# Tuning a nanobody against argininosuccinate lyase

The target is a protein listed as argininosuccinate lyase from Alphaproteobacteria, possibly just one domain of it.

Target sequence: MTLMMARTNHWTALLVGAAALLISTGAEAGSYRFNLHNSTSQYVITSFKTKENGVWSSNWLNSSIQPGETAVMEWNSDEGDCVVPFRVGWKGYETEQFQADWCKVTNIYMQDEGFTWD

The binder, a 122-residue nanobody, meets a site made mostly of strands.

Starting nanobody: QVQLVESGGGSVQPGGSLRLSCVVSGYISSITFIGWFRQVPGKGLEWVSGIDRSISFPYYADSVKGRFTISQDNAKNTVYLQMNSLKPEDTAMYYCAAAPGVWRSSSKYTYWGKGTQVTVSS

In silico complex, binder last:
Amino acid sequence: MTLMMARTNHWTALLVGAAALLISTGAEAGSYRFNLHNSTSQYVITSFKTKENGVWSSNWLNSSIQPGETAVMEWNSDEGDCVVPFRVGWKGYETEQFQADWCKVTNIYMQDEGFTWD
Amino acid sequence: QVQLVESGGGSVQPGGSLRLSCVVSGYISSITFIGWFRQVPGKGLEWVSGIDRSISFPYYADSVKGRFTISQDNAKNTVYLQMNSLKPEDTAMYYCAAAPGVWRSSSKYTYWGKGTQVTVSS
């Protein structure tokens, strides 16, 4: 399954008590979208990056994601691998590397000591 | 019901190696993460390493990174923890546990093995 080739410079997060939407060039009615939930108690998400062909992307976020907020994220393409490394940056903390099968992710919930998805 | 059985513990001298095994039986589709914890008597559980079995992706605590390697053999439903360059401070009861997400907190793990003892002494 080959779904994700990100053009990583066109992601937007906006808080309106719920996630807001920005659609980049190449967005389609199929689901290239997922929700990034900051479900942590106090950590601010400052960056989201993916690693493709050994190279880390630029930051997907236009603004930080506060505890309790959700960002609507969108891949730029339906091409690429489902399993893609990602890195979440935190205000005042080092970025950790994670990996997920993004073809199975509609929501990803970052918490203080880990994450889960559905 | 998921059940976990550890094996491979034992006694070694500093600098030695051991390989722990965690045989996973049963299945719940949302329970894909296997973690290793260790406990020294009188102390709490310490997360050591974990693996997302669905994508075979490993995670390590800083204290073991570069010395321990977690892996799996899905045909045998077994997760391995290869422990190299063992130190006396690695002496502990080691447990494998299963969770529905990538977690370092023991409170997030639903199923636990009974543990296997690792002793590193001269």
């Amino acid at each position: 399954m080959t779904l994700m080739m990100a053009r990583t410079n066109h992601w937007t997060a906006l808080l309106v008590g719920a996630a807001a939407l920005l659609i980049s060039t190449g967005a389609e009615a199929g689901s290239y979208r997922f929700n990034l939930h900051n479900s942590t108690s106090q950590y601010v998400i400052t960056s989201f990056k993916t690693k493709e062909n050994g190279v880390w992307s630029s930051n997907w976020l236009n603004s930080s994601i506060q505890p309790g907020e959700t960002a609507v994220m969108e891949w730029n393409s339906d091409e690429g691998d489902c399993v893609v490394p990602f890195r979440v940056g935190w205000k005042g903390y080092e970025t950790e590397q994670f990996q997920a099968d993004w073809c199975k992710v509609t929501n990803i919930y970052m918490q203080d000591e880990g994450f889960t998805w559905d | 019901q998921v059940q976990l059985v550890e094996s491979g513990g034992g006694s070694v001298q500093p600098g030695g190696s051991l390989r722990l095994s965690c045989v996973v039986s049963g299945y719940i589709s949302s329970i894909t993460f296997i973690g290793w914890f260790r406990q020294v008597p009188g102390k709490g559980l310490e997360w050591v390493s974990g693996i997302d079995r669905s994508i075979s992706f490993p995670y390590y605590a800083d204290s073991v990174k570069g010395r321990f390697t977690i892996s799996q053999d899905n045909a045998k439903n077994t997760v391995y923890l290869q422990m190299n360059s063992l130190k006396p401070e690695d002496t502990a009861m080691y447990y494998c546990a299963a969770a529905p997400g990538v977690w370092r907190s023991s409170s997030k793990y639903t199923y636990w093995g009974k543990g296997t003892q690792v002793t590193v002494s001269s």

The site comprises target Val83, Glu96 to Asp101, and Gln111 to Trp117, with Asp112 and Glu113 in a loop. Numbering is sequential along each chain and follows no antibody scheme. Residues belong to the binder unless assigned to the target, and CDR1, CDR2 and CDR3 are its binding loops.

All structures and binding effects here are computed predictions, not experimental findings. Each variant is built on and compared with the best design so far, called the template.

## Tyr59 to Phe, Pro100 to Ser, Gly101 to Ser

If these mutations were the only differences from the template, would binding remain the same?

Result: No, it is predicted to decrease sharply.

In the template, CDR2's Tyr59 rests on target Phe98 and hydrogen-bonds to the backbone of target Gln99, while CDR3's Pro100 makes a backbone hydrogen bond to target Thr116. The variant cannot be placed reliably. Phenylalanine lacks tyrosine's hydroxyl, and the serines may reshape CDR3.

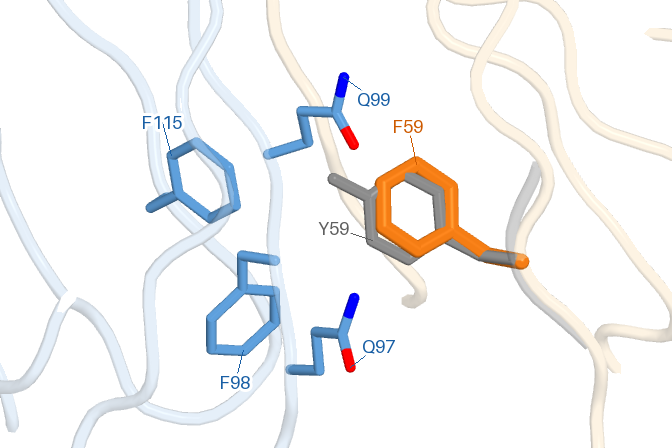
Tyr59 to Phe, overlaid on the template's pose near target Phe98 and Gln99, with the old side chain gray, the new one orange and target residues blue. Here and below, any dashes link polar atoms that lie close in one sampled model; a bond that most other predictions lack is treated as absent in the text.

## Gly101 to Leu, Val102 to Pro

Would you expect this CDR3 pair to loosen the binder's hold?

Result: Yes, the modelled hold loosens greatly.

Gly101 grazes target Phe115 to Trp117, and Val102 both packs on target Phe115 and pairs with its backbone. No dependable pose remains. Proline has no amide hydrogen to donate, which could disrupt that pairing, and leucine may crowd the space glycine leaves.

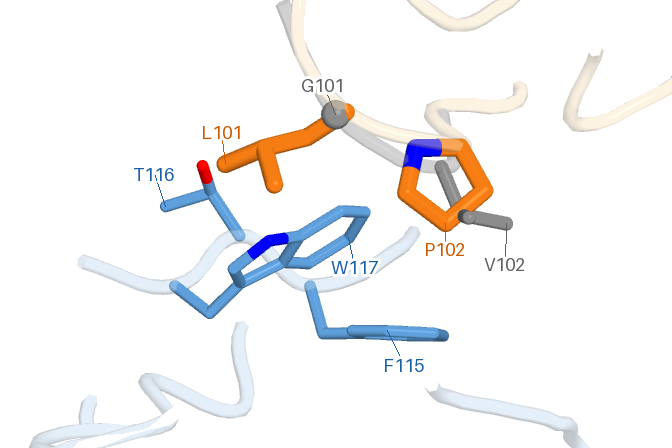
Gly101 to Leu and Val102 to Pro, overlaid on the template's pose beside target Phe115, Thr116 and Trp117.

## Val102 to Gln, Lys108 to Arg

Is this pair an upgrade?

Result: No, it is a large predicted downgrade.

A polar side chain replaces valine against target Phe115, and a bulkier charged group replaces the CDR3 lysine that hydrogen-bonds to target Gln111. Either could be responsible, and the variant's placement is too uncertain to tell.

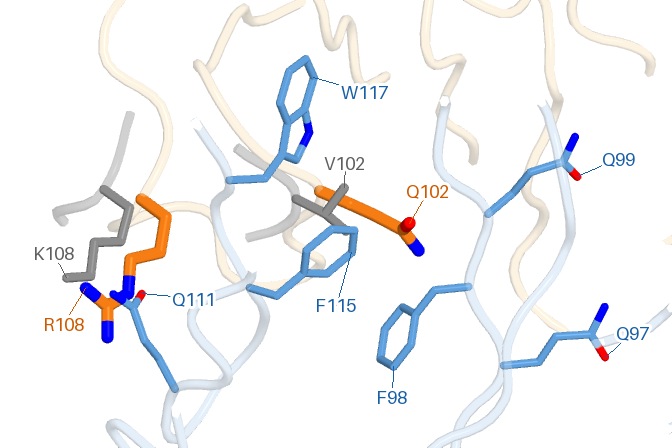
Val102 to Gln and Lys108 to Arg, with target Gln111, Phe115 and Trp117.

## Asp52 to Tyr, Tyr59 to Pro

How does binding shift, if at all, with these CDR2 mutations?

Result: Predicted binding shifts far downward.

Asp52 only brushes target Trp117, and a large ring may not fit there. Proline removes the Tyr59 side chain that reaches target Phe98 and Gln99, and may distort the binder's backbone. No trustworthy pose emerges.

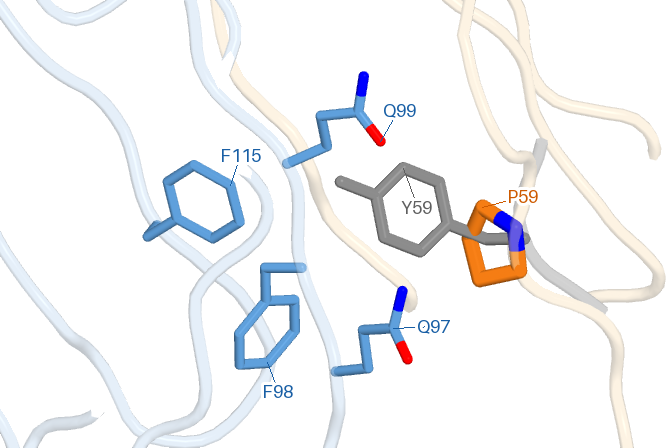
Tyr59 to Pro, overlaid on the template's pose near target Phe98 and Gln99.

## Thr32 to Ile, Ser105 to Tyr

Do these mutations weaken the interaction?

Result: Yes, they weaken the computed interaction.

CDR1's Thr32 skims target Trp117, while CDR3's Ser105 lies against target Glu113 and makes a backbone hydrogen bond to it. Both small polar residues become larger and more hydrophobic, but without a settled pose the cause stays open.

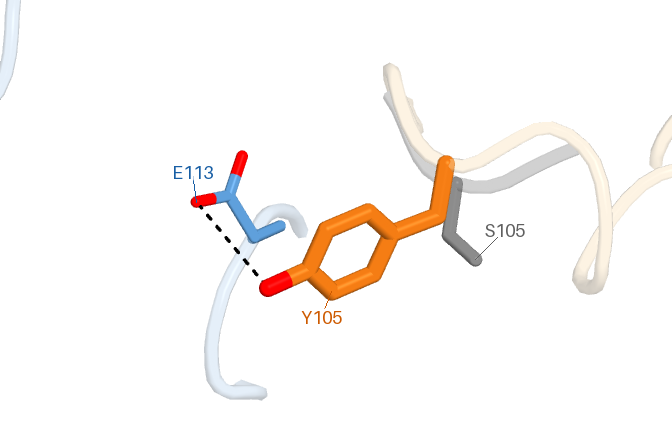
Ser105 to Tyr, with target Glu113.

## Phe57 to Tyr, Ser105 to Asp

Is this variant a stronger or weaker binder than the template?

Result: Stronger, by prediction, and it becomes the template.

CDR2's Tyr57 keeps phenylalanine's packing on target Phe98 and Gln99 and adds a hydrogen bond to target Gln97, as its hydroxyl allows. Asp105 still touches target Glu113 but loses the hydrogen bond, and Val102 gains contact with target Trp117. The new bond is a plausible contributor, though neither mutation is tested alone.

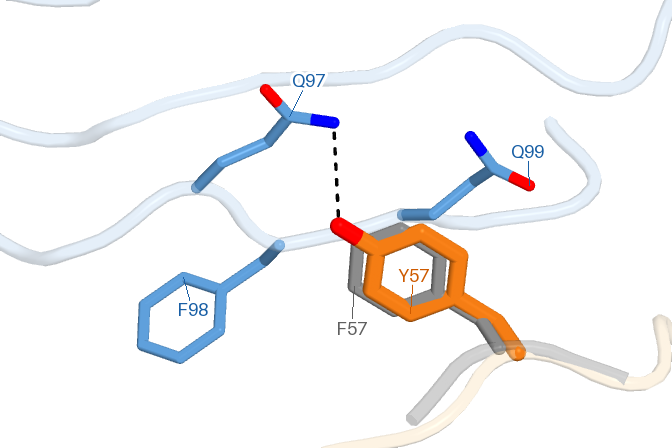
Phe57 to Tyr, with target Gln97, Phe98 and Gln99.

## Asp52 to Met, Arg104 to His

With only these differences from the template, would binding remain the same?

Result: No, predicted binding falls steeply.

CDR3's Arg104 forms a salt bridge with target Glu96 and pairs with the backbone of target Glu113. Histidine, shorter and mostly neutral, is probably a poor substitute, though Met52 also removes a charge near target Trp117. The binder finds no reliable position.

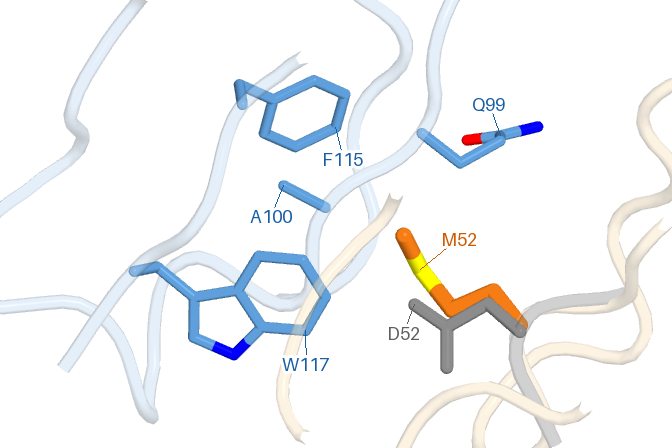
Asp52 to Met, with target Gln99, Ala100, Phe115 and Trp117.

## Thr32 to Asp, Pro100 to Lys

Would you expect these mutations to loosen the hold?

Result: No, they are predicted to tighten it, and both are carried forward.

Asp32 packs against target Trp117, which threonine only skimmed. Lys100 gives up the backbone bond to target Thr116 and makes no lasting contact. If it helps, it may do so by freeing CDR3 from proline's constraint or by offering positive charge to an acidic site.

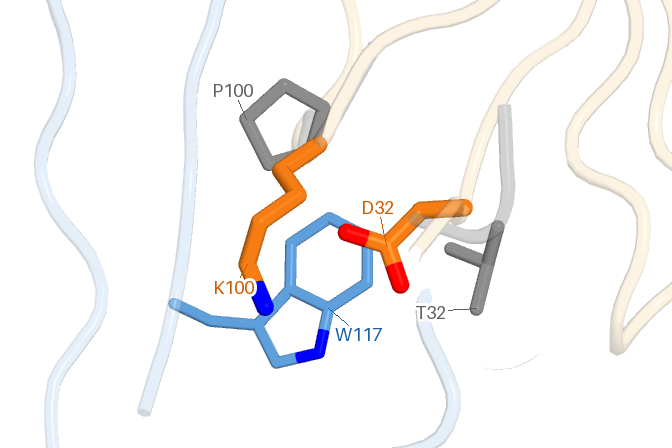
Thr32 to Asp and Pro100 to Lys, with target Trp117.

## Tyr57 to His, Val102 to Met

Is this combination an upgrade?

Result: No, it is a predicted downgrade.

His57 hydrogen-bonds to target Gln99 but loses target Phe98. Met102 keeps its contacts with target Phe115 but loses target Trp117, as does Asp32. Lys108 regains a bond to target Gln111 that the template lacks, while Arg104 drops a second salt bridge, to target Glu113. Reduced packing on the target's aromatic rings may explain the decline.

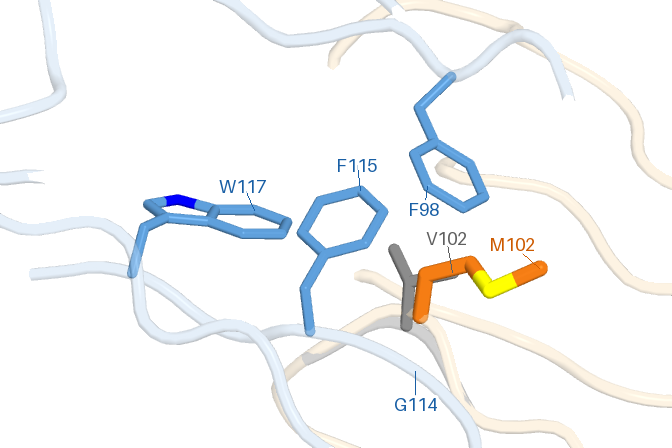
Val102 to Met, with target Phe98, Phe115 and Trp117.

## Asp32 to Arg, Tyr57 to Ala

How does binding shift, if at all, with this pair?

Result: It shifts strongly downward in the prediction.

Arg32 keeps the packing on target Trp117 and bonds to its backbone, but ringless Ala57 touches only target Gln99, losing target Phe98. Asp52, Lys100 and Val102 pick up contacts, while Arg104 and Asp105 both let go of target Glu113. The gains apparently cannot offset these losses.

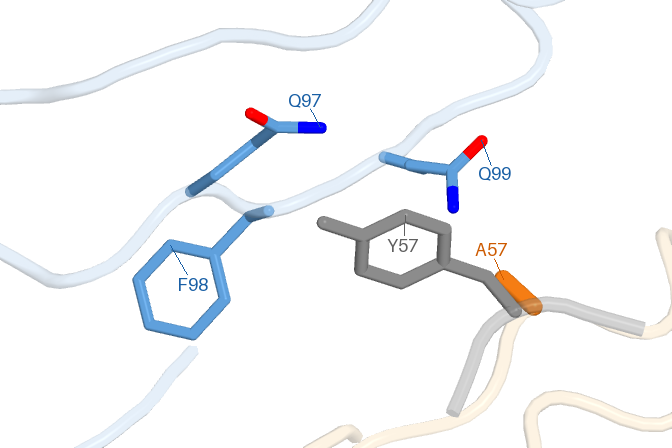
Tyr57 to Ala, with target Gln97, Phe98 and Gln99.

## Ile28 to Thr, Ser54 to Asn, Ile55 to Val

Do these mutations weaken the interaction?

Result: No, the modelled interaction is essentially unaffected, and the template stays.

Position 28 in CDR1 makes no lasting contact either way. In CDR2, position 54 swaps a glancing touch on target Lys104 for one on target Trp117. Val55 keeps isoleucine's packing on target Val83 and Gln99, trading target Ala100 for Asp101.

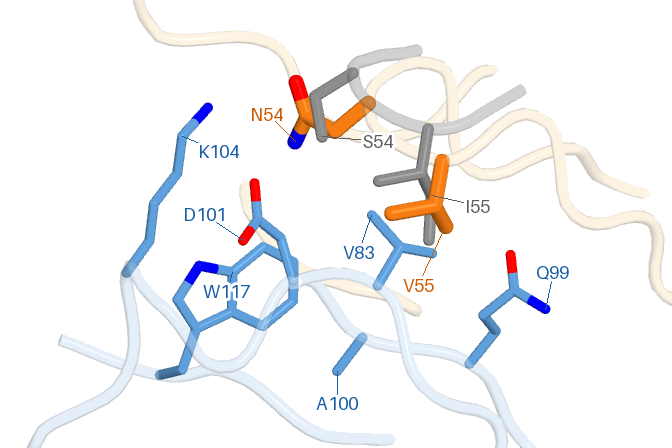
Ile55 to Val and Ser54 to Asn, with target Val83, Gln99, Ala100, Asp101, Lys104 and Trp117.

## Gly101 to Arg, Arg104 to Leu

Is this variant stronger or weaker than the template?

Result: It is predicted to be much weaker.

Leucine cannot form Arg104's salt bridges with target Glu96 and Glu113, and arginine may be too bulky where Gly101 passes the target strand. No convincing pose is found.

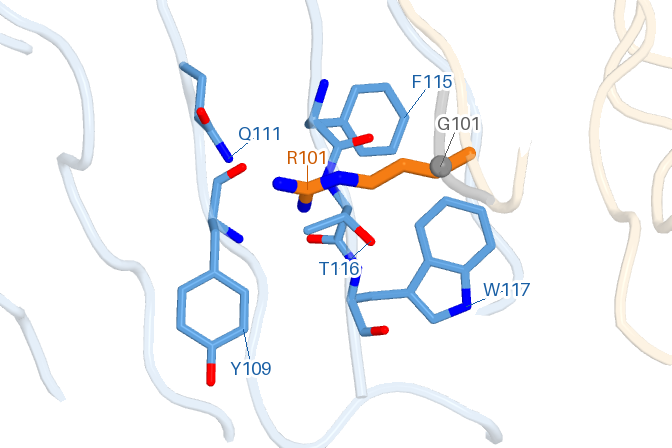
Gly101 to Arg, overlaid on the template's pose near target Phe115, Thr116 and Trp117.

## Val102 to Pro, Arg104 to Glu

If only these residues changed, would binding remain the same?

Result: No, computed binding drops heavily.

The variant has no dependable placement. Proline again threatens the backbone pairing with target Phe115, and glutamate would probably repel the two target glutamates that arginine attracts.

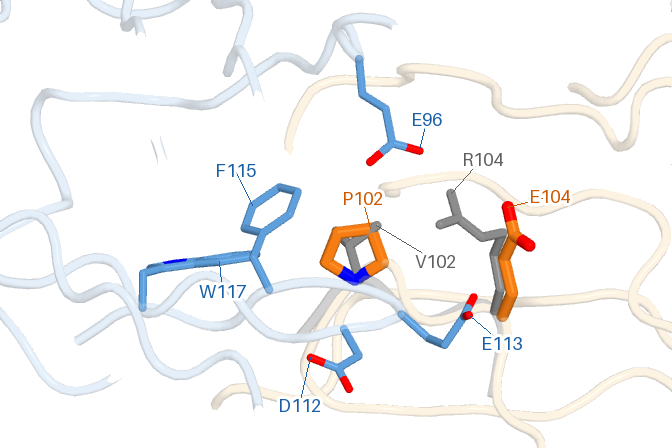
Val102 to Pro and Arg104 to Glu, overlaid on the template's pose with target Glu96, Glu113 and Phe115.

## Asp32 to Thr, Tyr57 to Phe, Asp105 to Ser

Would you expect these three reversions to loosen the hold?

Result: No, the predicted hold is about unchanged, and the template stays.

Thr32 retreats from target Trp117 and Arg104 loses its bridge to target Glu113, but Ser105 and Lys108 recover their hydrogen bonds. Phe57 packs as tyrosine does, and this template lacks the bond to target Gln97 anyway. The variant differs from the start only by Lys100, suggesting that this mutation can supply much of the gain so far.

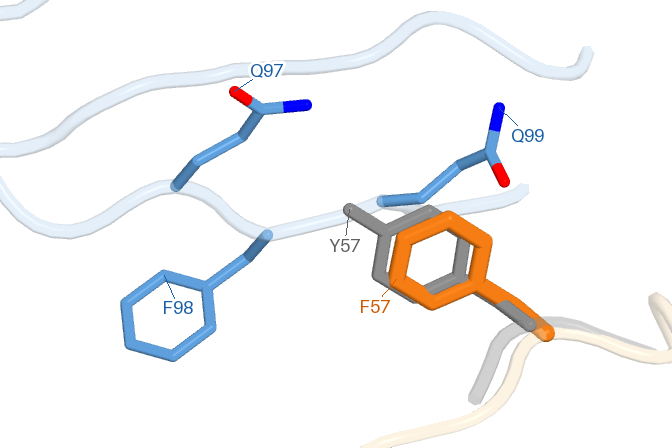
Tyr57 to Phe, with target Gln97, Phe98 and Gln99.

## Phe33 to Thr, Ile55 to Val, Ser56 to Asn

Is this trio an upgrade?

Result: Yes, a predicted upgrade, and it becomes the template.

Val55 keeps target Val83, Gln99 and Ala100, and adds packing on target Asp101 and a backbone hydrogen bond to target Gln99. Positions 33 (CDR1) and 56 (CDR2) make no lasting contact before or after. Since Val55 earlier appears in a variant that only ties, these two may help indirectly by adjusting the loops.

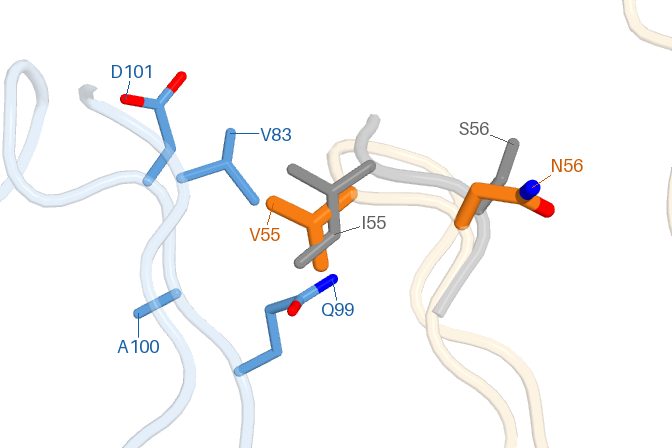
Ile55 to Val and Ser56 to Asn, with target Val83, Gln99, Ala100 and Asp101.

## Ser54 to Met, Tyr57 to Phe

How does binding shift, if at all, with these mutations?

Result: Predicted binding shifts downward.

In this template Tyr57 again hydrogen-bonds to target Gln97, and phenylalanine loses that bond while keeping the packing. The hydroxyl may therefore matter when it has a partner. Met54, which grazes target Lys104 instead of Trp117, could share the blame.

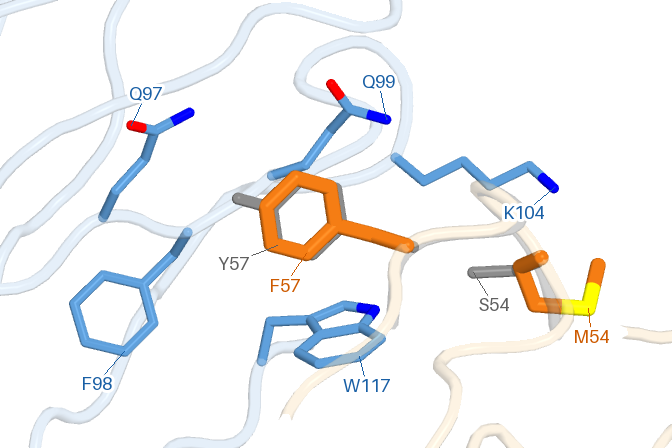
Tyr57 to Phe and Ser54 to Met, with target Gln97, Phe98, Gln99, Lys104 and Trp117.

## Tyr57 to Gln, Tyr59 to Met, Val102 to His

Do these mutations weaken the interaction?

Result: Yes, the modelled interaction weakens greatly.

Both rings on target Phe98 disappear, and a polar ring replaces valine against target Phe115 and Trp117. Disturbing both patches at once may be why no pose is credible.

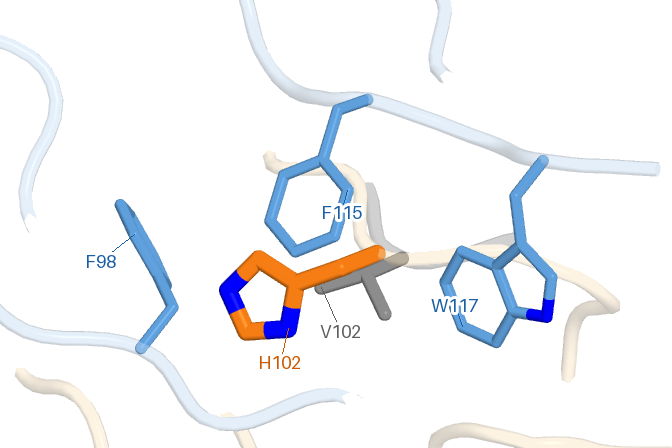
Val102 to His, with target Phe98, Phe115 and Trp117.

## Ile28 to Thr, Val55 to Gly, Thr110 to Pro

Is this variant stronger or weaker than the template?

Result: Far weaker, by prediction.

Glycine removes the side chain that packs around target Val83, and the binder's position becomes uncertain. Neither Ile28 nor Thr110 steadily touches the target, but proline at 110 could bend CDR3.

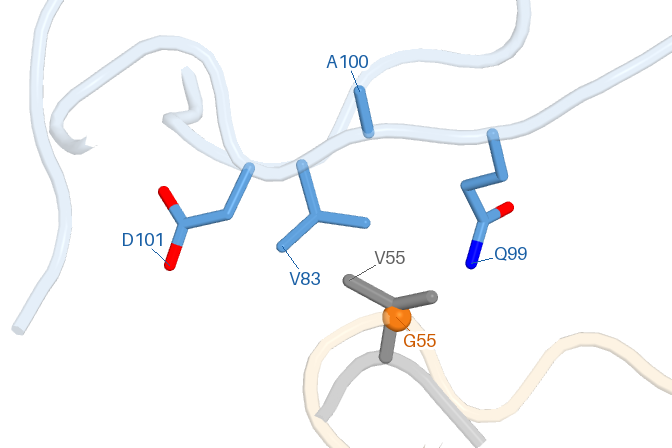
Val55 to Gly, with target Val83, Gln99, Ala100 and Asp101.

## What this target wants

The best design carries Asp32, Thr33, Val55, Asn56, Tyr57, Lys100 and Asp105. It is predicted to bind far better than the start, with moderate confidence in its interface.

Final nanobody: QVQLVESGGGSVQPGGSLRLSCVVSGYISSIDTIGWFRQVPGKGLEWVSGIDRSVNYPYYADSVKGRFTISQDNAKNTVYLQMNSLKPEDTAMYYCAAAKGVWRDSSKYTYWGKGTQVTVSS

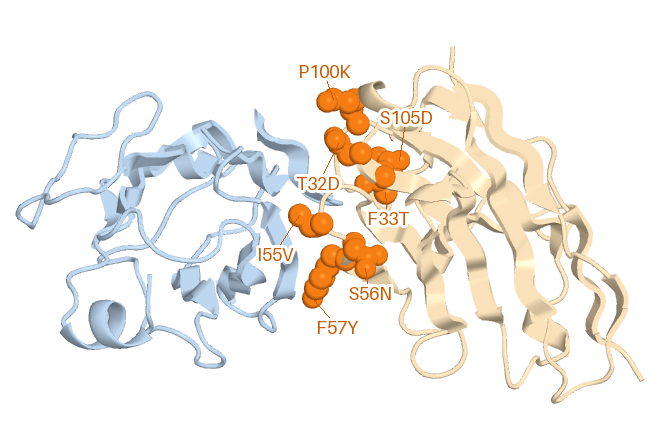
The final complex, with the target pale blue, the binder pale orange and side chains that differ from the start as orange spheres.

In CDR2, the predictions favor a branched hydrophobic residue at 55 against target Val83, and aromatic rings at 57 and 59 against target Phe98. Tyrosine at 57 can also reach target Gln97.

In CDR3, they favor lysine over proline at 100, glycine at 101, and valine at 102, whose backbone pairs with target Phe115. Arg104 supplies the positive charge for target Glu96 and Glu113. Trp103 lies across target Gln111 and Gly114 to Thr116, though it is never varied. Small polar or acidic residues suit positions 32 and 105.

The predictions disfavor proline at 59 or 102, bulk at 101, stripping the side chains at 55 or 57, and removing the positive charge at 104. Because every variant combines mutations, these preferences for individual positions remain inferences.